Designing a minibinder for a DUF3263 protein

The starting design is a 90-residue minibinder with three helices, which lies against a mostly helical surface of its target, a DUF3263 domain-containing protein from Actinomycetota.

Target sequence: MELSKHDLAILELERSLWTEAGSKEAAIVSQLGLTVTRYYELLNVLIDRPDAERYDPMVVRRLRRIREQRRQSRQDILARASEELSQ

Starting design: SEEEEVDLDELTEEESEAYHERIRKRIEELIDKYAKGGGKAGLSDEDIEEFKRLFKALSRWADKHEMDPKPTKPVEKRLLEFIKEGKKNQ

Folding the sequences together gives this model.
């Protein structure tokens, strides 16, 4: 299975450095014609694909690490909040 | 609540955002109720069970939208404040 034109554009956009608030979101809409929400849904699926990793292993592995860090932080917050409810 | 039975894959973008906003607002209401009632005593058993269902719903939604940090930051911040307030009451 090959990466689609959209898949490649997503990975290329993720390769760019985004330092100013809102500039990435504007680029997503203007360059890809996607809403920000849809873009990140597609990105989440894309970075689990072996062909995406073969295409750009450094971007894909970095994004997976960021995702895992966010998941762990959220899971910690939810577990600690649940503990406060349980006594 | 119906939050844990929602098929997230069938929602439009607008429906998904509205669903997340409903979860966030309800969590914030329960946090406020907890604070006003002097801690856990201010929540009924039904409130506590709803809180737990909302955490599960939030986790399911967040897993689907995980690469975007912006939507969940506000509710995560409120939950950190909730945890901090809970420890003050110990």
């Amino acid at each position: 299975m090959e990466l689609s034109k959209h898949d490649l554009a997503i990975l290329e956009l993720e390769r760019s450095l985004w330092t100013e608030a809102g500039s990435k979101e504007a680029a997503i809409v203007s360059q890809l014609g996607l809403t920000v929400t849809r873009y990140y849904e597609l990105l989440n699926v894309l970075i689990d694909r072996p062909d995406a990793e073969r295409y750009d292993p450094m971007v894909v592995r970095r994004l997976r690490r960021i995702r895992e860090q966010r998941r762990q932080s959220r899971q910690d917050i939810l577990a600690r909040a649940s503990e406060e409810l349980s006594q | 609540s119906e939050e844990e039975e929602v098929d997230l894959d069938e929602l439009t973008e607008e429906e998904s955002e509205a669903y997340h906003e409903r979860i966030r607002k309800r969590i914030e209401e329960l946090i406020d109720k907890y604070a006003k009632g002097g801690g856990k005593a201010g929540l009924s058993d039904e409130d506590i069970e709803e809180f737990k269902r909302l955490f599960k719903a939030l986790s399911r939604w967040a897993d689907k939208h995980e690469m975007d940090p912006k939507p969940t930051k506000p509710v995560e911040k409120r939950l950190l404040e909730f945890i901090k307030e809970g420890k003050k009451n110990q």

The binder's first helix reaches target Thr35 and Thr37. Its second and third helices flank the target helix carrying Ile77, Leu78, Ala81 and Leu85, and the loop between them lies by target Leu43, Ile47 and a cluster of arginines. Nothing was tested at the bench, so all structures and effects on binding are a model's predictions. Each mutant swaps binder residues in the working design, the best so far, and is compared with it.

1. Problem: Binder Asp63 forms a salt bridge with target Arg74 and a backbone hydrogen bond with target Asn44, while Leu79 rests on target Ile77. What happens on swapping Asp63 to Asn and Leu79 to Glu? Solution: The mutant is predicted to be strongly deleterious. It has no reliable placement on the target, so its contacts cannot be read. Removing a charge pair and putting an acid against a hydrophobic side chain could each be responsible.

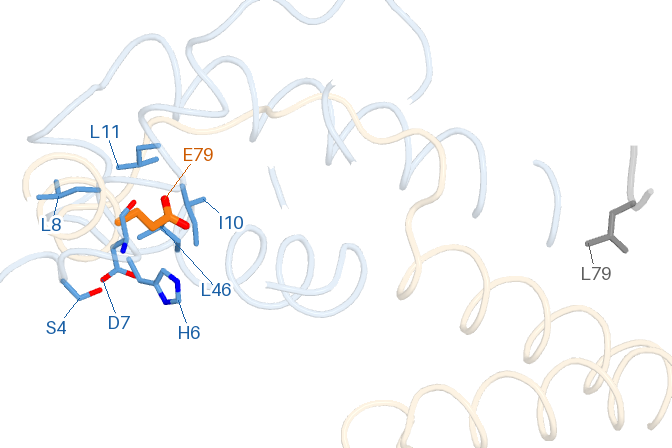
Leu79 to Glu, overlaid on the earlier pose, with the old side chain gray, the new one orange and target residues including His6, Ile10 and Leu46 blue. Here and below, any dashes link polar atoms that lie close in one sampled model; some don't hold up in repeat predictions, and the text doesn't count them.

2. Problem: Binder Glu76 touches target Arg74 and Ile77, and Ile83 covers target Ile77, Arg80 and Ala81. How do Glu76 to Arg and Ile83 to Val fare? Solution: Together they are predicted to be deleterious. Arg76 hydrogen-bonds to target Ser73 and keeps target Ile77, which Val83 no longer reaches. Thinner hydrophobic cover, or a positive charge near the target's arginines, may be the cost.

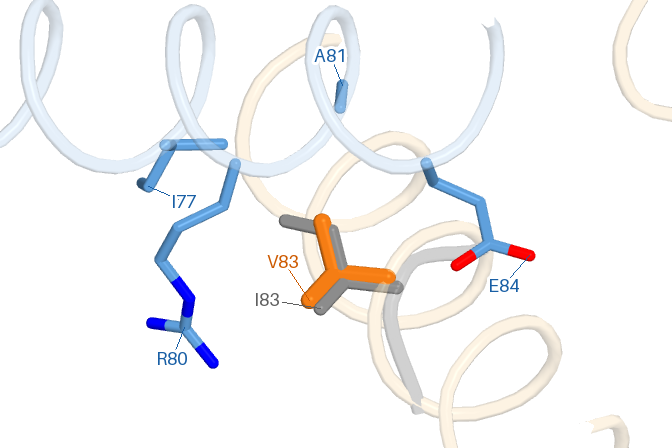
Ile83 to Val, with target Ile77, Arg80, Ala81 and Glu84.

3. Problem: Binder Glu66 touches target Arg67 and forms salt bridges with target Arg71 and Arg74, while Leu79 meets target Ile77. What follows from Glu66 to Lys and Leu79 to Phe? Solution: A strongly deleterious effect is predicted, and the model cannot settle on a bound arrangement. The arginines probably repel lysine, and phenylalanine may be too bulky for leucine's place.

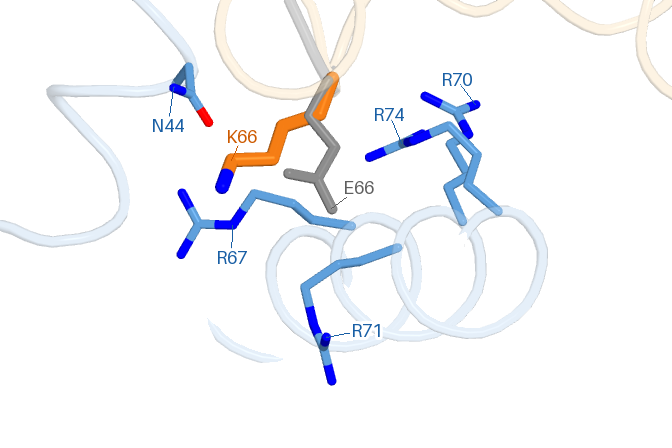
Glu66 to Lys, with target Arg67, Arg70, Arg71 and Arg74.

4. Problem: Binder Phe55 spans target Leu78, Ala81, Ser82 and Leu85, and Met67 nestles among target Tyr40, Leu43, Asn44, Ile47, Leu63 and Arg67. What do Phe55 to Leu and Met67 to Leu do? Solution: They are predicted to be beneficial, and both enter the working design. Leu55 touches just target Ala81 and Ser82. Leu67 lets go of target Tyr40 but keeps the other contacts, including a backbone hydrogen bond to target Arg70. Target Arg74 trades its salt bridge with binder Asp63 for bonds to binder Thr72 and Glu76. Leucine, smaller than phenylalanine and less flexible than methionine, may fit more easily, though neither swap can be credited alone.

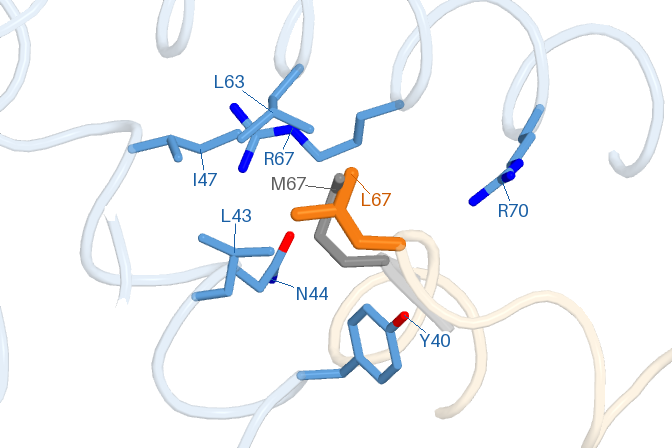
Met67 to Leu, with target Tyr40, Leu43, Ile47 and Leu63.

5. Problem: Binder Ala62 sits against target Arg74, and Leu80 against target Ile77. What is the effect of Ala62 to Tyr and Leu80 to Trp? Solution: This pair is predicted to be deleterious. Both rings keep the old partners and Trp80 adds target Arg80, but binder Lys70 loses its salt bridge to target Glu25. The added bulk may displace the binder's loop.

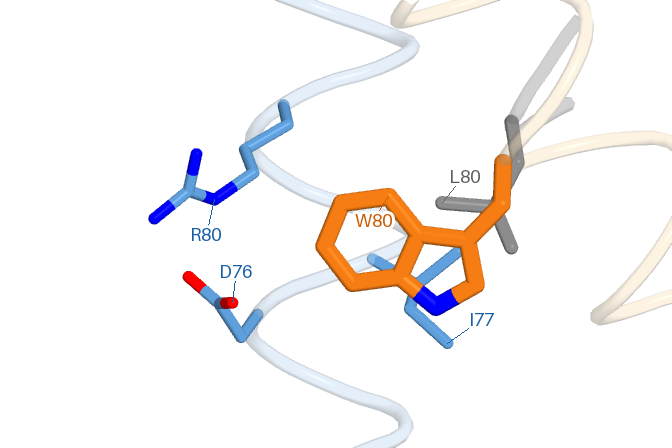
Leu80 to Trp, with target Asp76, Ile77 and Arg80.

6. Problem: Binder Ser59 hydrogen-bonds to target Gln75, while Lys64 only grazes target Glu41 and Asn44. What comes of Ser59 to Asp and Lys64 to Phe? Solution: The prediction is deleterious. Asp59 pairs with target Arg74 and touches target Leu78, while Phe64 makes little contact. An acid beside leucine or an uncovered aromatic ring might outweigh the new salt bridge.

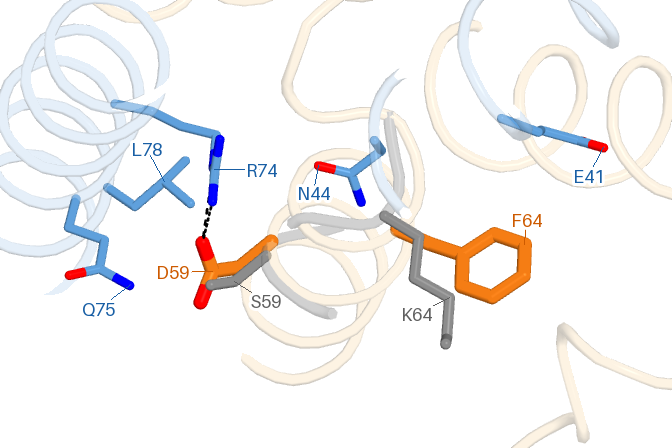
Ser59 to Asp and Lys64 to Phe, with target Glu41, Asn44, Arg74, Gln75 and Leu78.

7. Problem: Binder Glu13 hydrogen-bonds to target Thr35 and touches target Thr37, and Ile48 brushes target Leu85. How do Glu13 to Asp and Ile48 to Lys compare? Solution: They are predicted to be neutral and are not kept. Asp13 retains the hydrogen bond and meets target Arg38, though it nears the negative charge of target Glu41. Lys48 stays at the fringe, where its identity probably matters little.

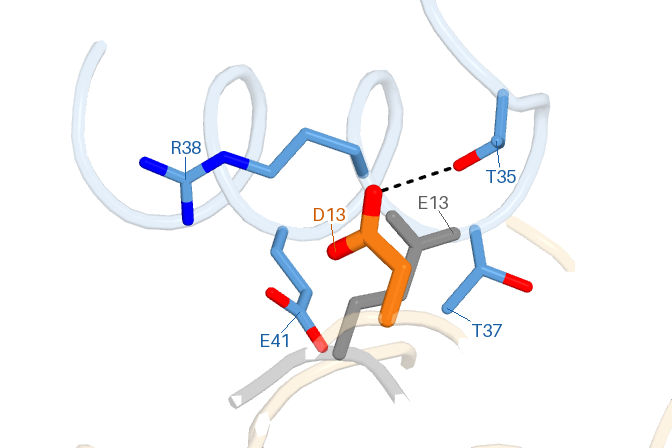
Glu13 to Asp, with target Thr35, Thr37, Arg38 and Glu41.

8. Problem: Binder His65 hydrogen-bonds to target Glu41, and Leu80 leans on target Ile77. What about His65 to Asn with Leu80 to Glu? Solution: The predicted effect is neutral, so the working design stands. Asn65 loses the hydrogen bond, and Glu80 still touches target Ile77. That bond may be dispensable, or an acid near the target's arginines may compensate.

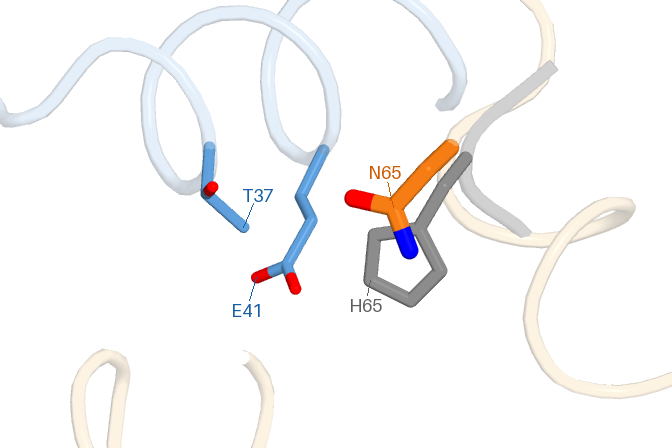
His65 to Asn, with target Thr37 and Glu41.

9. Problem: Binder Glu13 contacts target Thr35 and Thr37, and Leu55 lies on target Ala81 and Ser82. Where do Glu13 to Lys and Leu55 to Ile lead? Solution: The swaps are predicted to be deleterious. Lys13 touches target Thr35 without a hydrogen bond, and Ile55 shifts to target Leu78 and Ala81. The missing bond may matter, as may isoleucine's branching close to the helix backbone.

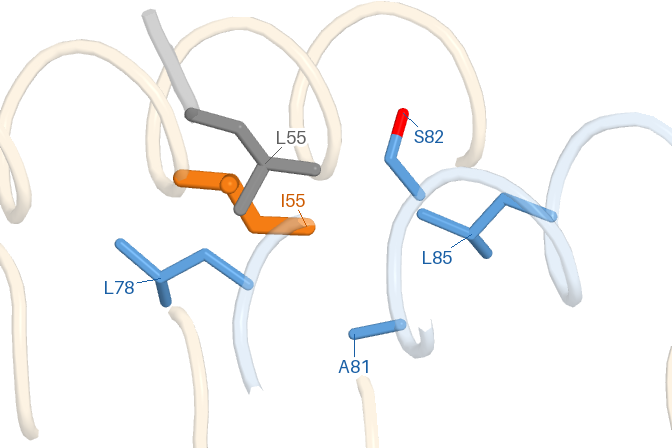
Leu55 to Ile, with target Leu78, Ala81, Ser82 and Leu85.

10. Problem: With binder Ala62 on target Arg74 and Leu80 on target Ile77, what results from Ala62 to Gln and Leu80 to Trp? Solution: This combination is predicted to be deleterious. Gln62 stays on target Arg74, and Trp80 adds target Arg80. As in mutant 5, crowding is plausible. Tryptophan is common to both, but both also enlarge position 62, so the cause remains open.

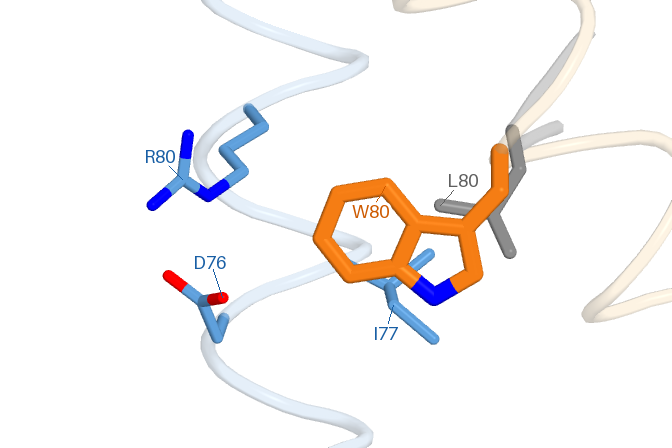
Leu80 to Trp, beside target Asp76, Ile77 and Arg80.

11. Problem: Binder Leu55 meets target Ala81 and Ser82, and Leu79 meets target Ile77. How does the design respond to Leu55 to Glu and Leu79 to Asp? Solution: The change is predicted to be strongly deleterious, and no trustworthy complex emerges. Both acids would have to shed water against a largely nonpolar stretch of helix, which is probably too costly.

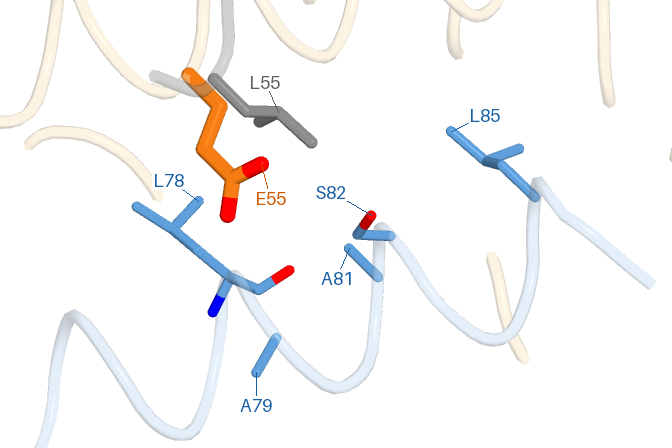
Leu55 to Glu, with target Leu78, Ala81, Ser82 and Leu85.

12. Problem: Binder Lys52 touches target Leu85 and hydrogen-bonds to target Ser86, while Leu67 sits among target Leu43, Asn44, Ile47, Leu63 and Arg67. What do Lys52 to Asn and Leu67 to Glu bring? Solution: A deleterious result is predicted. Asn52 bonds to target Ser82 instead. Glu67 gains a salt bridge to target Arg67 but leaves target Ile47 and Leu63, suggesting that a charge pair is a poor substitute for hydrophobic contact here.

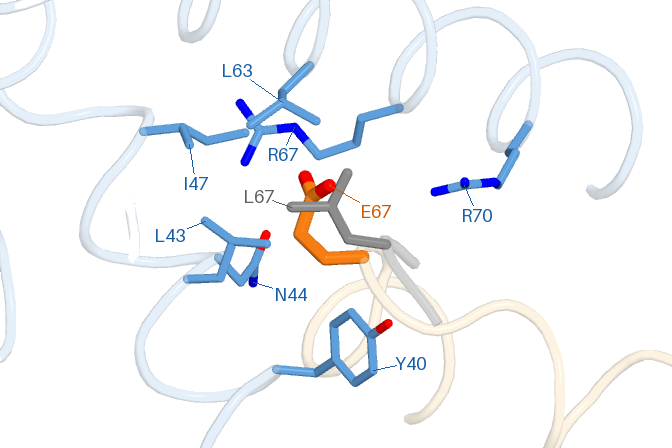
Leu67 to Glu, with target Leu43, Ile47, Leu63 and Arg67.

13. Problem: Binder Glu66 now lies along target Arg67 and Arg71, and Lys70 pairs with target Glu25. What happens with Glu66 to Gly and Lys70 to Arg? Solution: The mutant is predicted to be neutral and is set aside. Gly66 hardly reaches the target, while Arg70 touches target Val36 and hydrogen-bonds to target Thr37. The glutamate may contribute little, or the new contacts may offset its loss.

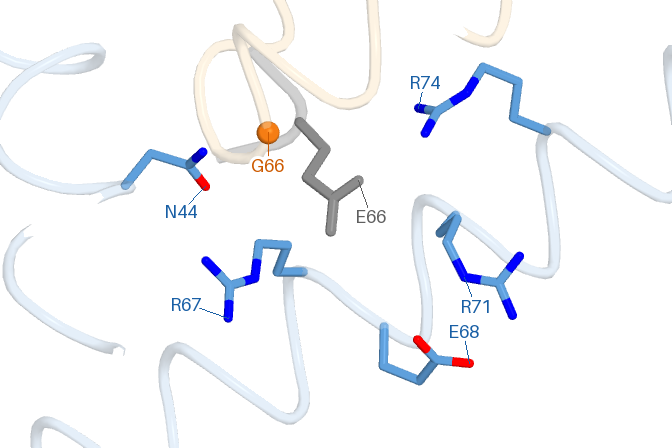
Glu66 to Gly, with target Asn44, Arg67, Arg71 and Arg74.

14. Problem: Binder Phe51 rests on target Leu85, and Glu66 on target Arg67 and Arg71. How do Phe51 to Leu and Glu66 to Arg turn out? Solution: They are predicted to be deleterious. Leu51 keeps target Leu85. Arg66 gains a backbone hydrogen bond to target Arg70 but brings its positive charge close to target Arg67. Repulsion is a likely cause, although losing the ring at 51 could contribute.

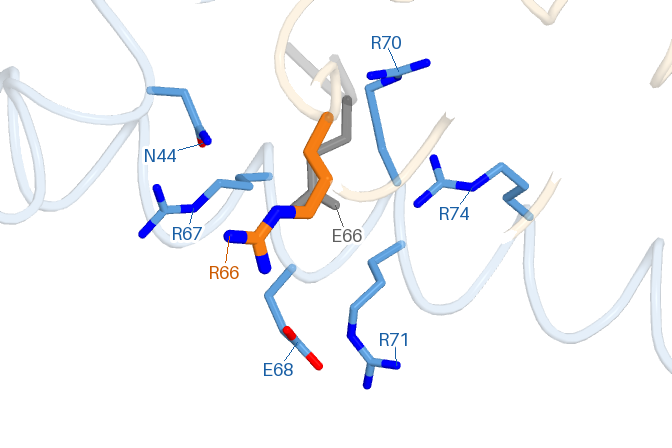
Glu66 to Arg, with target Arg67, Arg70, Arg71 and Arg74.

15. Problem: Binder Phe51 contacts target Leu85, and Leu55 contacts target Ala81 and Ser82. What follows from Phe51 to Tyr and Leu55 to Ser? Solution: The prediction is neutral, and neither swap is carried forward. Tyr51 spreads over target Ala81, Ser82 and Leu85 and hydrogen-bonds to the backbone of target Leu78, a residue Ser55 also touches. Tyrosine appears to fill the space that leucine vacates.

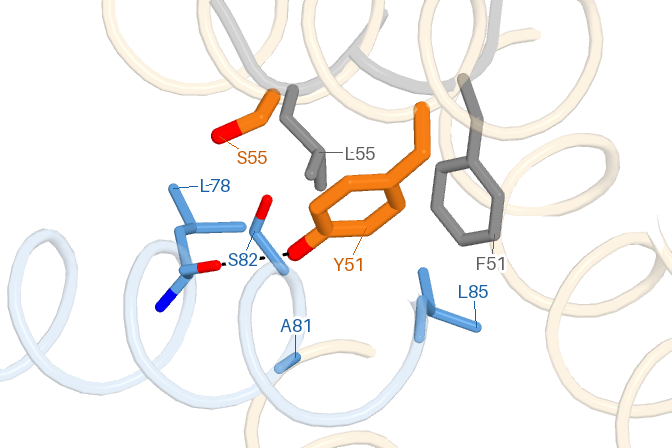
Phe51 to Tyr and Leu55 to Ser, with target Leu78, Ala81, Ser82 and Leu85.

16. Problem: Binder Leu43 skims target Leu85, and binder Lys64 skims target Glu41 and Asn44. What is the effect of Leu43 to Gln and Lys64 to Val? Solution: The pair is predicted to be deleterious. Gln43 has no lasting target contact, Val64 makes a backbone hydrogen bond to target Asn44, and binder Lys40 loses its bond to the backbone of target Leu85. Glutamine may unsettle its loop, or valine may suit the helix poorly.

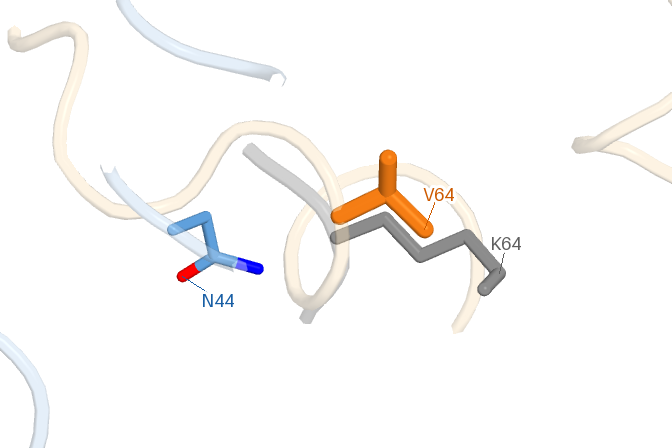
Lys64 to Val, with target Asn44.

17. Problem: Binder Glu13 contacts target Thr35 and Thr37, and Glu66 lies on target Arg67 and Arg71. What comes of Glu13 to Asp and Glu66 to Val? Solution: This mutant is predicted to be beneficial and becomes the working design. Asp13 keeps the hydrogen bond to target Thr35, despite nearby target Glu41. Val66 presses against target Arg67 and Arg70, with a backbone hydrogen bond to the latter, and binder Asp63 regains its salt bridge to target Arg74. Valine may suit the arginines' hydrocarbon stems. Mutant 7, neutral with Asp13, also points toward valine, but neither swap is tested alone.

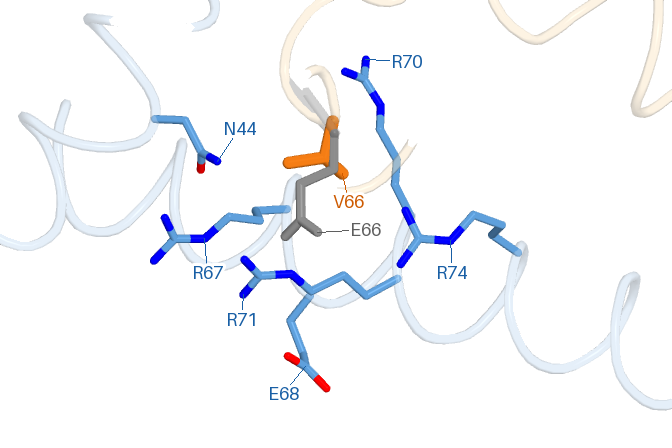
Glu66 to Val, with target Arg67, Arg70, Arg71 and Arg74.

The best design overall is mutant 17, which carries Glu13 to Asp, Phe55 to Leu, Glu66 to Val and Met67 to Leu. Together these swaps are predicted to be strongly beneficial relative to the start, and the interface is modelled with confidence.

Final design: SEEEEVDLDELTDEESEAYHERIRKRIEELIDKYAKGGGKAGLSDEDIEEFKRLLKALSRWADKHVLDPKPTKPVEKRLLEFIKEGKKNQ

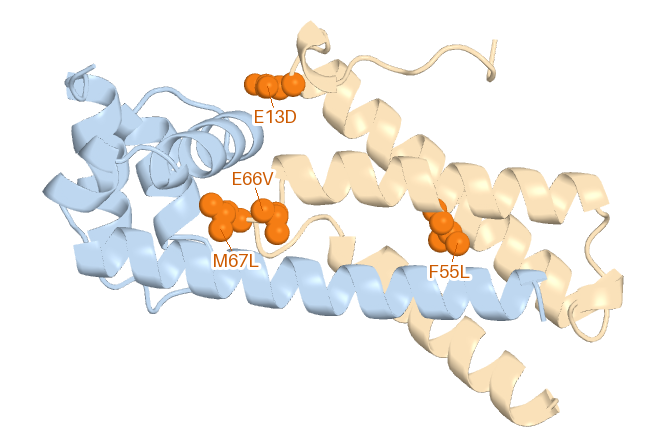
The whole final complex, with the target pale blue, the binder pale orange and the side chains that differ from the start as orange spheres.

What does this target want from a binder? The predictions favor hydrophobic cover in two places. Binder Phe51, Leu55, Leu79, Phe82 and Ile83 line the target helix from Ile77 to Leu85, although serine at 55 is tolerated alongside tyrosine at 51. In the binder's loop, Leu67 fits against target Leu43 and Ile47, and Val66 against target Arg67 and Arg70. Around these patches, the favored design has an acid at binder position 63 for target Arg71 and Arg74, and another at 13 to accept a hydrogen bond from target Thr35.

The predictions disfavor positive charge at binder positions 13, 66 and 76, acids at 55, 67 and 79, phenylalanine or valine at 64, and enlarging 62 and 80 together. Binder Leu79 seems best left alone, since every mutant replacing it loses a reliable pose, whereas 48 and 65 appear more forgiving. All these swaps come in pairs, so each preference at a single position is an inference.